# Fitting a nanobody to a bacterial HIT domain-containing protein

How can a binder grip a surface where oily side chains, charges and exposed backbone lie side by side? This site on a bacterial HIT domain-containing protein poses that problem, since covering nonpolar surface pays only if the polar groups buried with it find partners.

Target sequence: MSTPDFTLDPRLVKDTVPITSLKICQVLLMQDSSYPWLILVPNIPDLRDIDELNTAQRNQVMAEIDLASKALKTLFAPDKMNVANLGNIVEQLHIHIIARYKTDLAWPGPVWGKRPPVAYEAQALDALVEKLRTALTIA

Starting nanobody: QLQLVESGGGLVQAGGSMRLSCAASGTISLYLMGWHRQAPGKQRELVAKIGIIGTNYDDSVKGRFTISRDNTKNTVYLQMNSLKVEDTAVYYCAALDIDANDWDYWGQGTQVTVSS

Modelled complex:
């Protein structure tokens, strides 16, 4: 019996725009301009939790988290990075990478549940996607 | 090797203003750039940093200092207003490459002395 191809969860598709693919992860941008917010999704079927990755996959995913964190640091000069895996609602394994400022809307708390998302202006979104794609492919 | 050269330091009275410049020997458009300072007997501390999009400041300088960059001239600036004696230090320009773990490139520094 063949293993089905990977399919990104429709709720992630709805809430994000695609940036690029790395060796293992798709990189998505959350559609909330309040925070610079990437989501990494390992492009491996049937994963829910981080401990379901084998050792090689986990090492590579960690390297890609590092890369994404550095890209956000270079772009946004934040005070802090937050890296989180939740998955209570969208169970497909996905990792949040969020640049935080001491002045942002949720500081010092996590970004969830503070305010409704604020859409990007369309031209600003396109420009940001291109800058993110450049940063992630150069590094 | 990226080389960084600071200029614009000197003596200024408290309450005054001064603008530092940092000229880079190459393209800085994909670097995180920063200004650090080291006062006598203290450790070097980050003052301000500027990314491709965003900026960040140490609390002690917020509202008084402004970091900016001109990628076409490969230059970073630090506009310092409302200067205090406590701002007296050697100011260093630094650059962090996108894949680096720490600040890779440093200038030799420029002295800023704020007199009362």

All structures and changes in binding here are computed predictions, not measurements. Numbering is sequential along each chain and follows no antibody scheme. Every swap is in the binder, and each candidate is built on and compared with the current lead, initially the starting nanobody.

## Candidate 1

Binder Lys49, in CDR2, rests on target Ala77 and hydrogen-bonds to the Pro78 backbone. Binder Ile52 contacts target Leu75 and Lys131. In which direction do K49N and I52V push binding?

Prediction: Steeply downward. Val52 keeps its contacts, but Asn49 loses the hydrogen bond and only grazes Ala77, while binder Ile98 leaves target Thr74. Asparagine is probably too short to replace lysine.

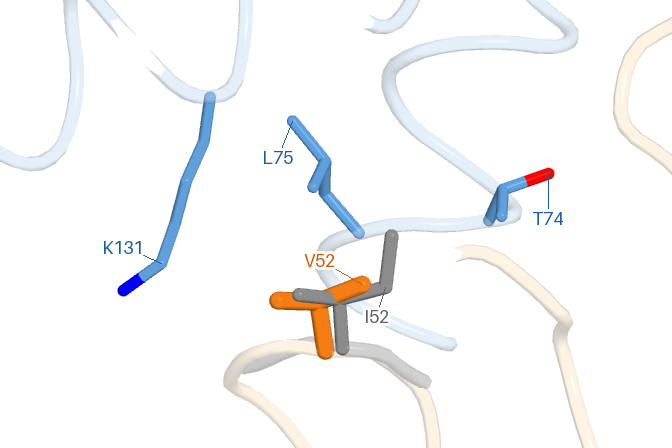
I52V with target Thr74, Leu75 and Lys131 (old side chain gray, new orange, target blue). These views use one predicted model apiece and draw its polar contacts as dashes; the discussion ignores those that don't recur across predictions.

## Candidate 2

Binder Tyr31, in CDR1, grazes target Thr74, and Gly54, in CDR2, bonds backbone to backbone with target Leu75. Do Y31R and G54V improve complementarity?

Prediction: No, binding worsens greatly. Val54 gains target Phe76 and Tyr101, but CDR3 contacts rearrange, with Ile98 leaving target Thr74 and Ala135. That shift may outweigh the gain.

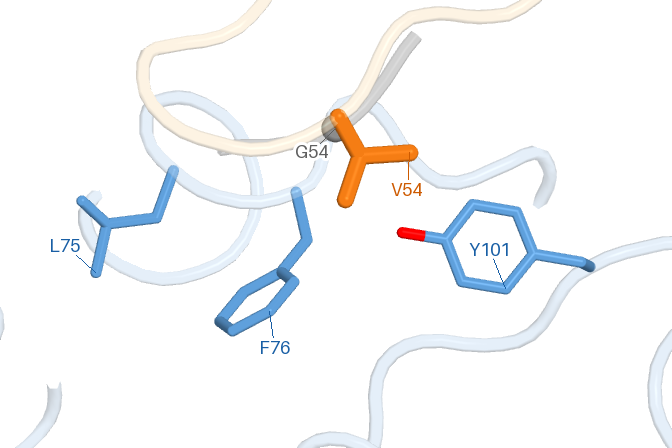
G54V with target Leu75, Phe76 and Tyr101.

## Candidate 3

Binder Thr55 skims the surface, Asn56 hydrogen-bonds to target Ala77 and Asp79, and CDR3's Ile98 lies against target Thr74 and Ala135. Would T55L, N56Y and I98L make the nanobody bind any differently?

Prediction: Yes, far more weakly. No reliable bound arrangement emerges. Tyrosine may not fit asparagine's polar niche, though no swap is isolated.

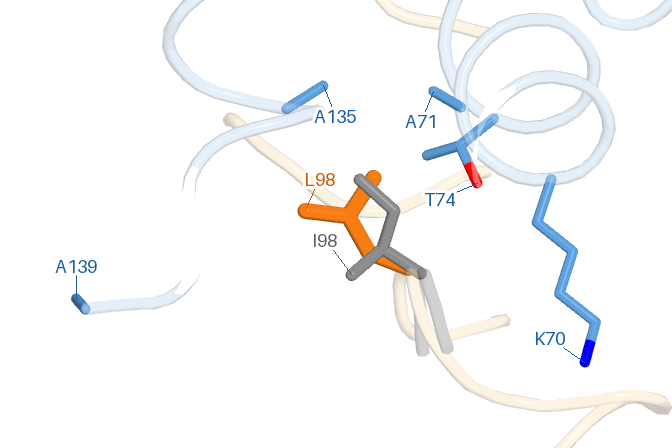
I98L with target Lys70, Thr74 and Ala135.

## Candidate 4

Binder Ile52 leans on target Leu75 and Lys131, and binder Asn56 bonds to target Asp79. Would you expect I52E and N56E to help engagement?

Prediction: No, they should hinder it severely. The nanobody's placement becomes uncertain, plausibly because one new carboxylate faces a leucine and the other a like charge.

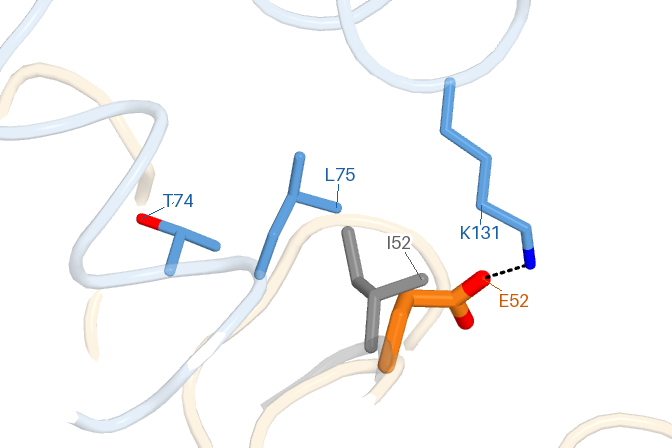
I52E with target Thr74, Leu75 and Lys131.

## Candidate 5

Binder Tyr31 brushes target Thr74, while binder Leu32 and Asn56 both contact target Ala77. Do Y31H, L32K and N56P improve, impair or maintain binding?

Prediction: They likely impair it greatly, leaving no dependable complex. Proline lacks asparagine's hydrogen-bonding side chain, and lysine may suit the nonpolar alanine poorly.

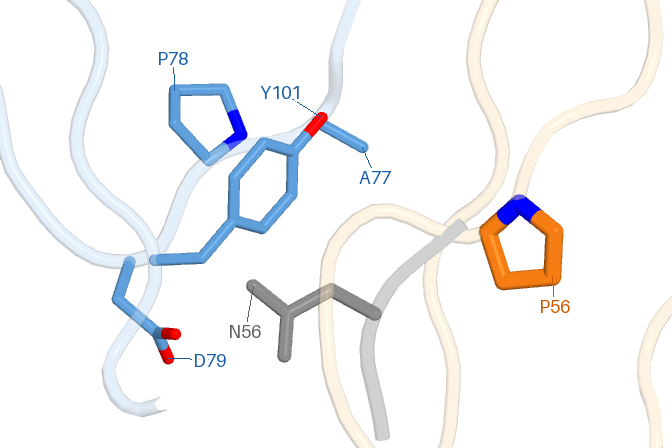
N56P laid onto the lead's pose, with target Ala77, Pro78 and Asp79.

## Candidate 6

Binder Ile52 and Gly54 bond to the backbone of target Leu75, and binder Asn56 to target Ala77 and Asp79. Which way do I52V, G54W and N56L push binding?

Prediction: Far downward. The nanobody cannot be placed with confidence. Leucine cannot supply asparagine's side-chain hydrogen bonds, and tryptophan may crowd the loop.

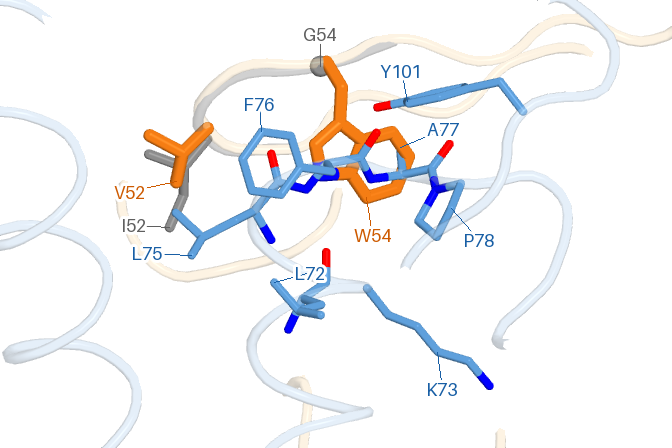
I52V and G54W laid onto the lead's pose, with target Leu75, Phe76 and Tyr101.

## Candidate 7

Binder Leu32 meets target Ala77, and binder Ile53 nestles against target Leu75, Phe76 and Lys131. Do L32F and I53M improve the fit?

Prediction: No, binding worsens sharply, with no convincing bound structure. Both replacements are hydrophobic, suggesting that shape matters at one or both positions.

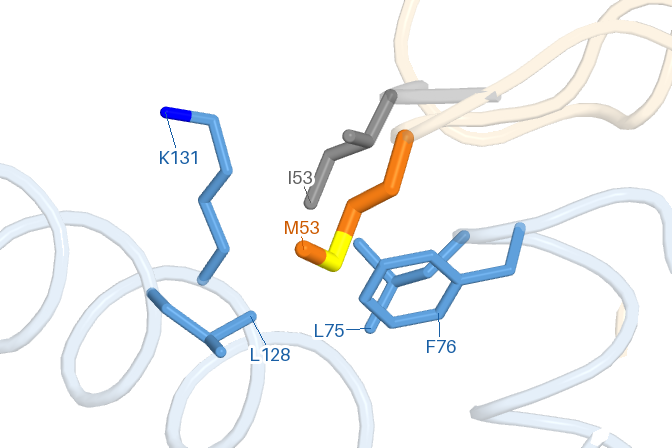
I53M laid onto the lead's pose, with target Leu75, Phe76 and Lys131.

## Candidate 8

Binder Ile53 and Gly54 both hydrogen-bond to target Leu75 through their backbones. Would I53L and G54E change binding relative to the current lead?

Prediction: No, essentially not, so the lead stays. Leu53 preserves isoleucine's contacts and Glu54 reaches target Phe76, while binder Ile52 loses target Lys131. The intact backbone bonds may explain the tolerance.

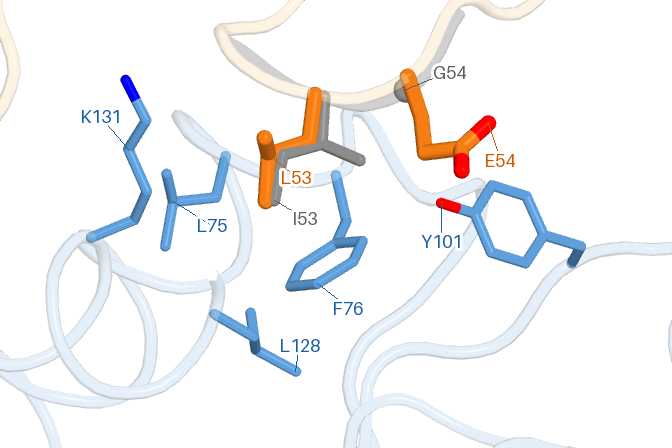
I53L and G54E with target Leu75, Phe76 and Lys131.

## Candidate 9

Binder Ile52 sits against target Leu75 and Lys131, and binder Asn56 bridges target Ala77 and Asp79. Should I52R and N56R help engagement?

Prediction: No, they should hinder it badly. No trustworthy complex results. Although arginine could pair with Asp79, it may be too long there, and Lys131 could repel Arg52.

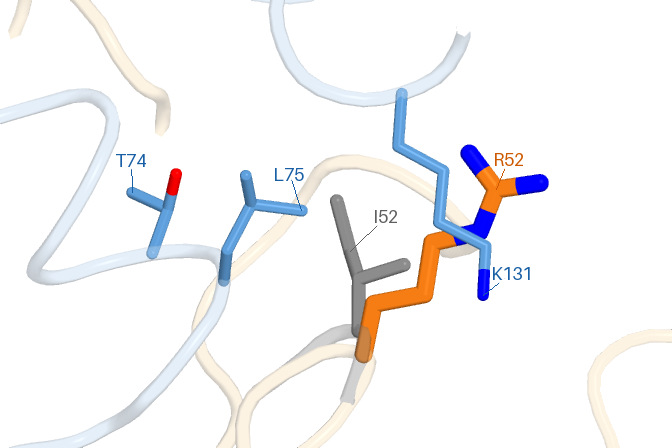
I52R with target Thr74, Leu75 and Lys131.

## Candidate 10

Binder Gly54 offers target Leu75 only a backbone bond, and binder Ile98 covers target Thr74 and Ala135. Do G54R and I98E improve, impair or maintain binding?

Prediction: They likely maintain it, and neither is kept. Arg54 adds contact with target Phe76 and Tyr101, whereas Glu98 merely skims target Lys70 and Ile138. Gain and loss may cancel.

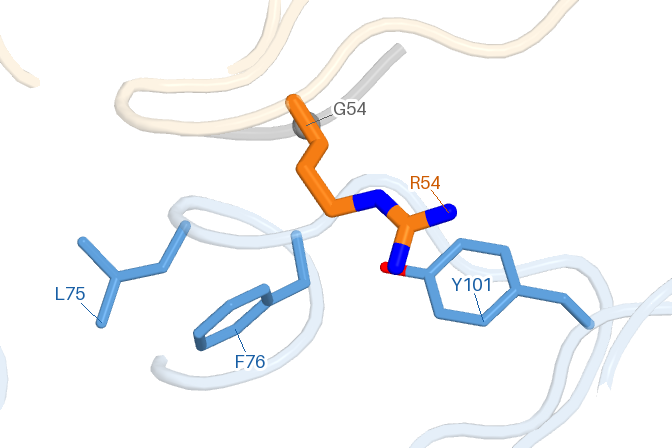
G54R with target Leu75, Phe76 and Tyr101.

## Candidate 11

Binder Gly51 and Thr55 lightly touch target Ala77 and its neighbors, while binder Gly54 bonds to target Leu75. In which direction do G51L, G54L and T55V move binding?

Prediction: Strongly downward. The binding geometry is left unresolved. Replacing two glycines may crowd CDR2 or restrict the backbone shape it needs.

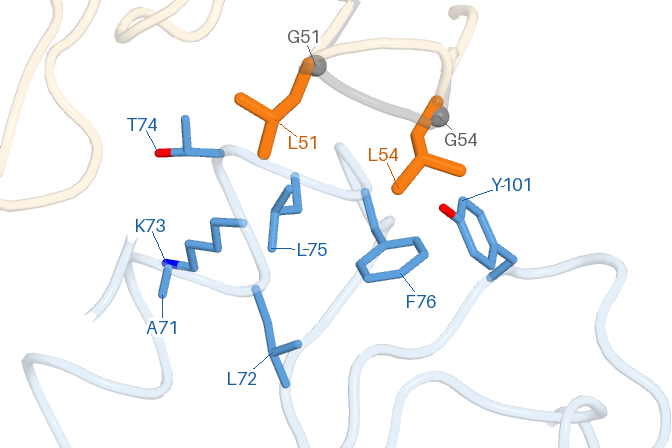
G54L and G51L laid onto the lead's pose, with target Thr74, Leu75 and Phe76.

## Candidate 12

Binder Gly54 bonds to target Leu75, and Asp99, in CDR3, scarcely reaches target Lys70. Do G54R and D99M improve complementarity?

Prediction: Yes, binding improves, and this becomes the current lead. Arg54 lies against target Phe76 and Tyr101. Met99 contacts target Leu67 and makes a backbone hydrogen bond to Lys70, although binder Ile98 loses target Thr74. Added packing in both loops probably contributes.

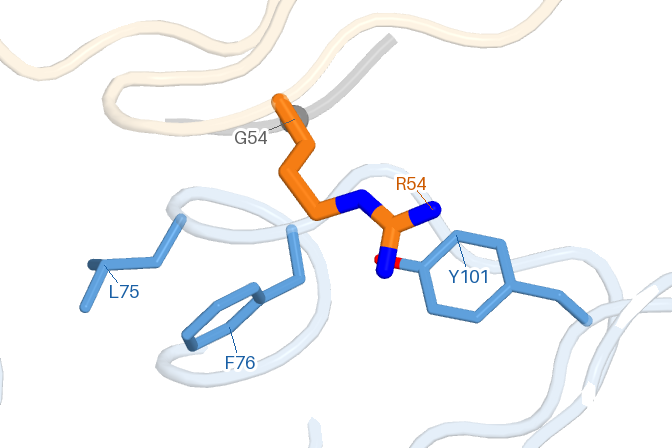
G54R with target Leu75, Phe76 and Tyr101.

## Candidate 13

Binder Tyr31 grazes target Thr74, while binder Ile53 presses on target Leu75, Phe76 and Lys131. Would Y31E and I53T leave binding any different?

Prediction: Yes, much weaker, without a reliable placement. Threonine puts a smaller, polar group on a hydrophobic patch, a plausible cost, though Glu31 may share responsibility.

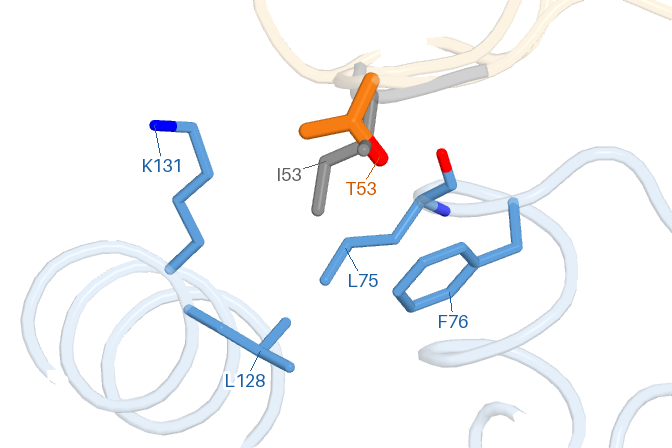
I53T laid onto the lead's pose, with target Leu75, Phe76 and Lys131.

## Candidate 14

Binder Tyr31 still brushes target Thr74, and binder Ile52 now rests on target Thr74, Leu75 and Lys131. Would you expect Y31K and I52V to help engagement?

Prediction: Yes, they should help, and both carry forward. Val52 keeps its backbone bonds but sheds the packing against Thr74, while Lys31 remains peripheral. The contacts do not explain the gain.

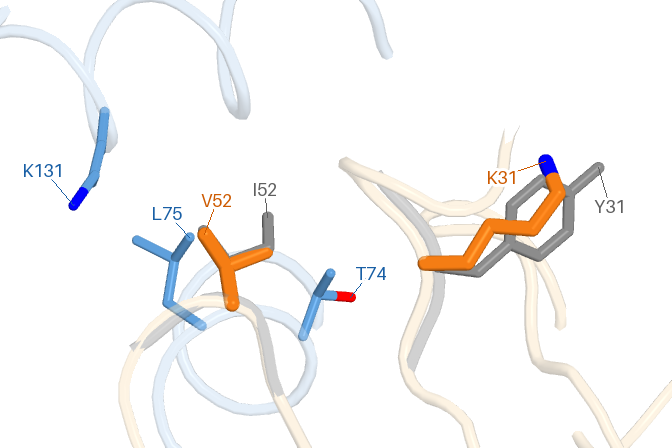
I52V and Y31K with target Thr74, Leu75 and Lys131.

## Candidate 15

Binder Leu30 skims target Thr74, Thr134 and Ile138, binder Thr55 grazes target Ala77, and CDR3's Leu96 has no lasting target contact. Do L30N, T55D and L96K improve, impair or maintain binding?

Prediction: They likely improve it, and all three join the lead. Asn30 and Asp55 touch the target only faintly, and Lys96 still finds no steady partner there, so the cause is unclear.

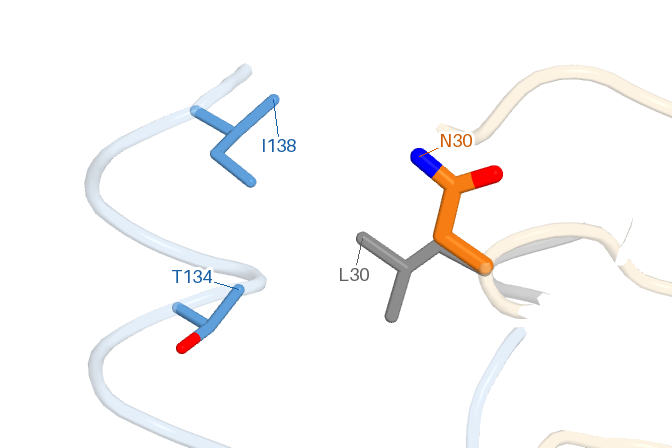
L30N with target Thr134 and Ile138.

## Candidate 16

Binder Ile98 now sits among target Lys70, Ala71, Thr74 and Ala135, and binder Asn101 hydrogen-bonds to Lys70. Which way do I98Q and N101D push binding?

Prediction: Nowhere; it stays about level, and the lead stands. Gln98 retains the packing and bonds to the Ala135 backbone, while Asp101 forms a salt bridge with Lys70. Binder Met99 loses its Lys70 bond and its contact with target Ala139, perhaps offsetting those gains.

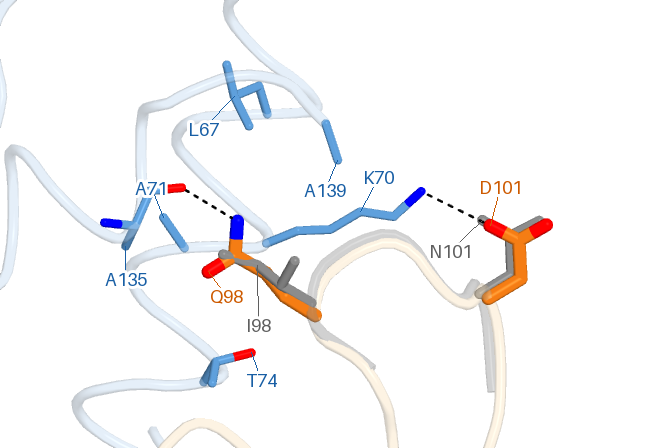
I98Q and N101D with target Lys70, Thr74 and Ala135.

## Candidate 17

Binder Asn56 links target Ala77 and Asp79, and binder Met99 lies across target Leu67, Lys70 and Ala139. Do N56S and M99D improve the fit?

Prediction: No, binding worsens. Ser56 keeps only the bond to Ala77, and Asp99 only the bond to Lys70. Lost packing and the missing Asp79 bond probably account for the decline.

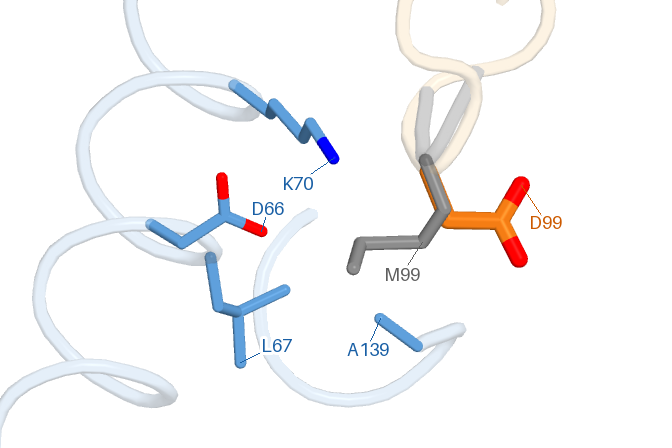
M99D with target Asp66, Leu67, Lys70 and Ala139.

## What does this target want from a binder?

Candidate 15 is the best overall, predicted to bind far better than the start. It carries L30N, Y31K, I52V, G54R, T55D, L96K and D99M.

Final nanobody: QLQLVESGGGLVQAGGSMRLSCAASGTISNKLMGWHRQAPGKQRELVAKIGVIRDNYDDSVKGRFTISRDNTKNTVYLQMNSLKVEDTAVYYCAAKDIMANDWDYWGQGTQVTVSS

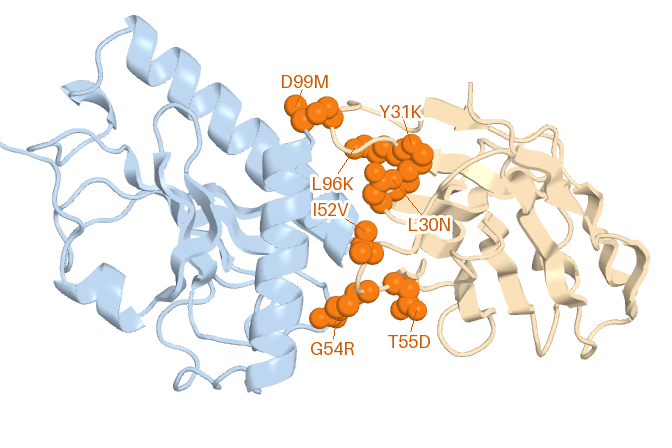
The final complex, with target pale blue, binder pale orange and changed side chains as orange spheres.

The predictions favor a CDR2 whose backbone at positions 52 to 54 hydrogen-bonds to target Thr74 and Leu75. Compact aliphatic side chains suit 52 and 53, while arginine at 54 reaches target Phe76 and Tyr101. Binder Leu32, Lys49 and Asn56 surround target Ala77, with the lysine also bonding to target Pro78 and the asparagine to target Asp79.

In CDR3, they favor isoleucine at 98 against target Ala71 and Ala135, methionine at 99 against target Leu67, and a polar partner at 101 for target Lys70. Polar or charged residues fit the peripheral binder positions 30, 31, 55 and 96.

The predictions discourage replacing Asn56, shortening Lys49, charging position 52, making 53 polar, or adding bulk at 32 or 51. Because the swaps came in groups, each single-position preference remains an inference.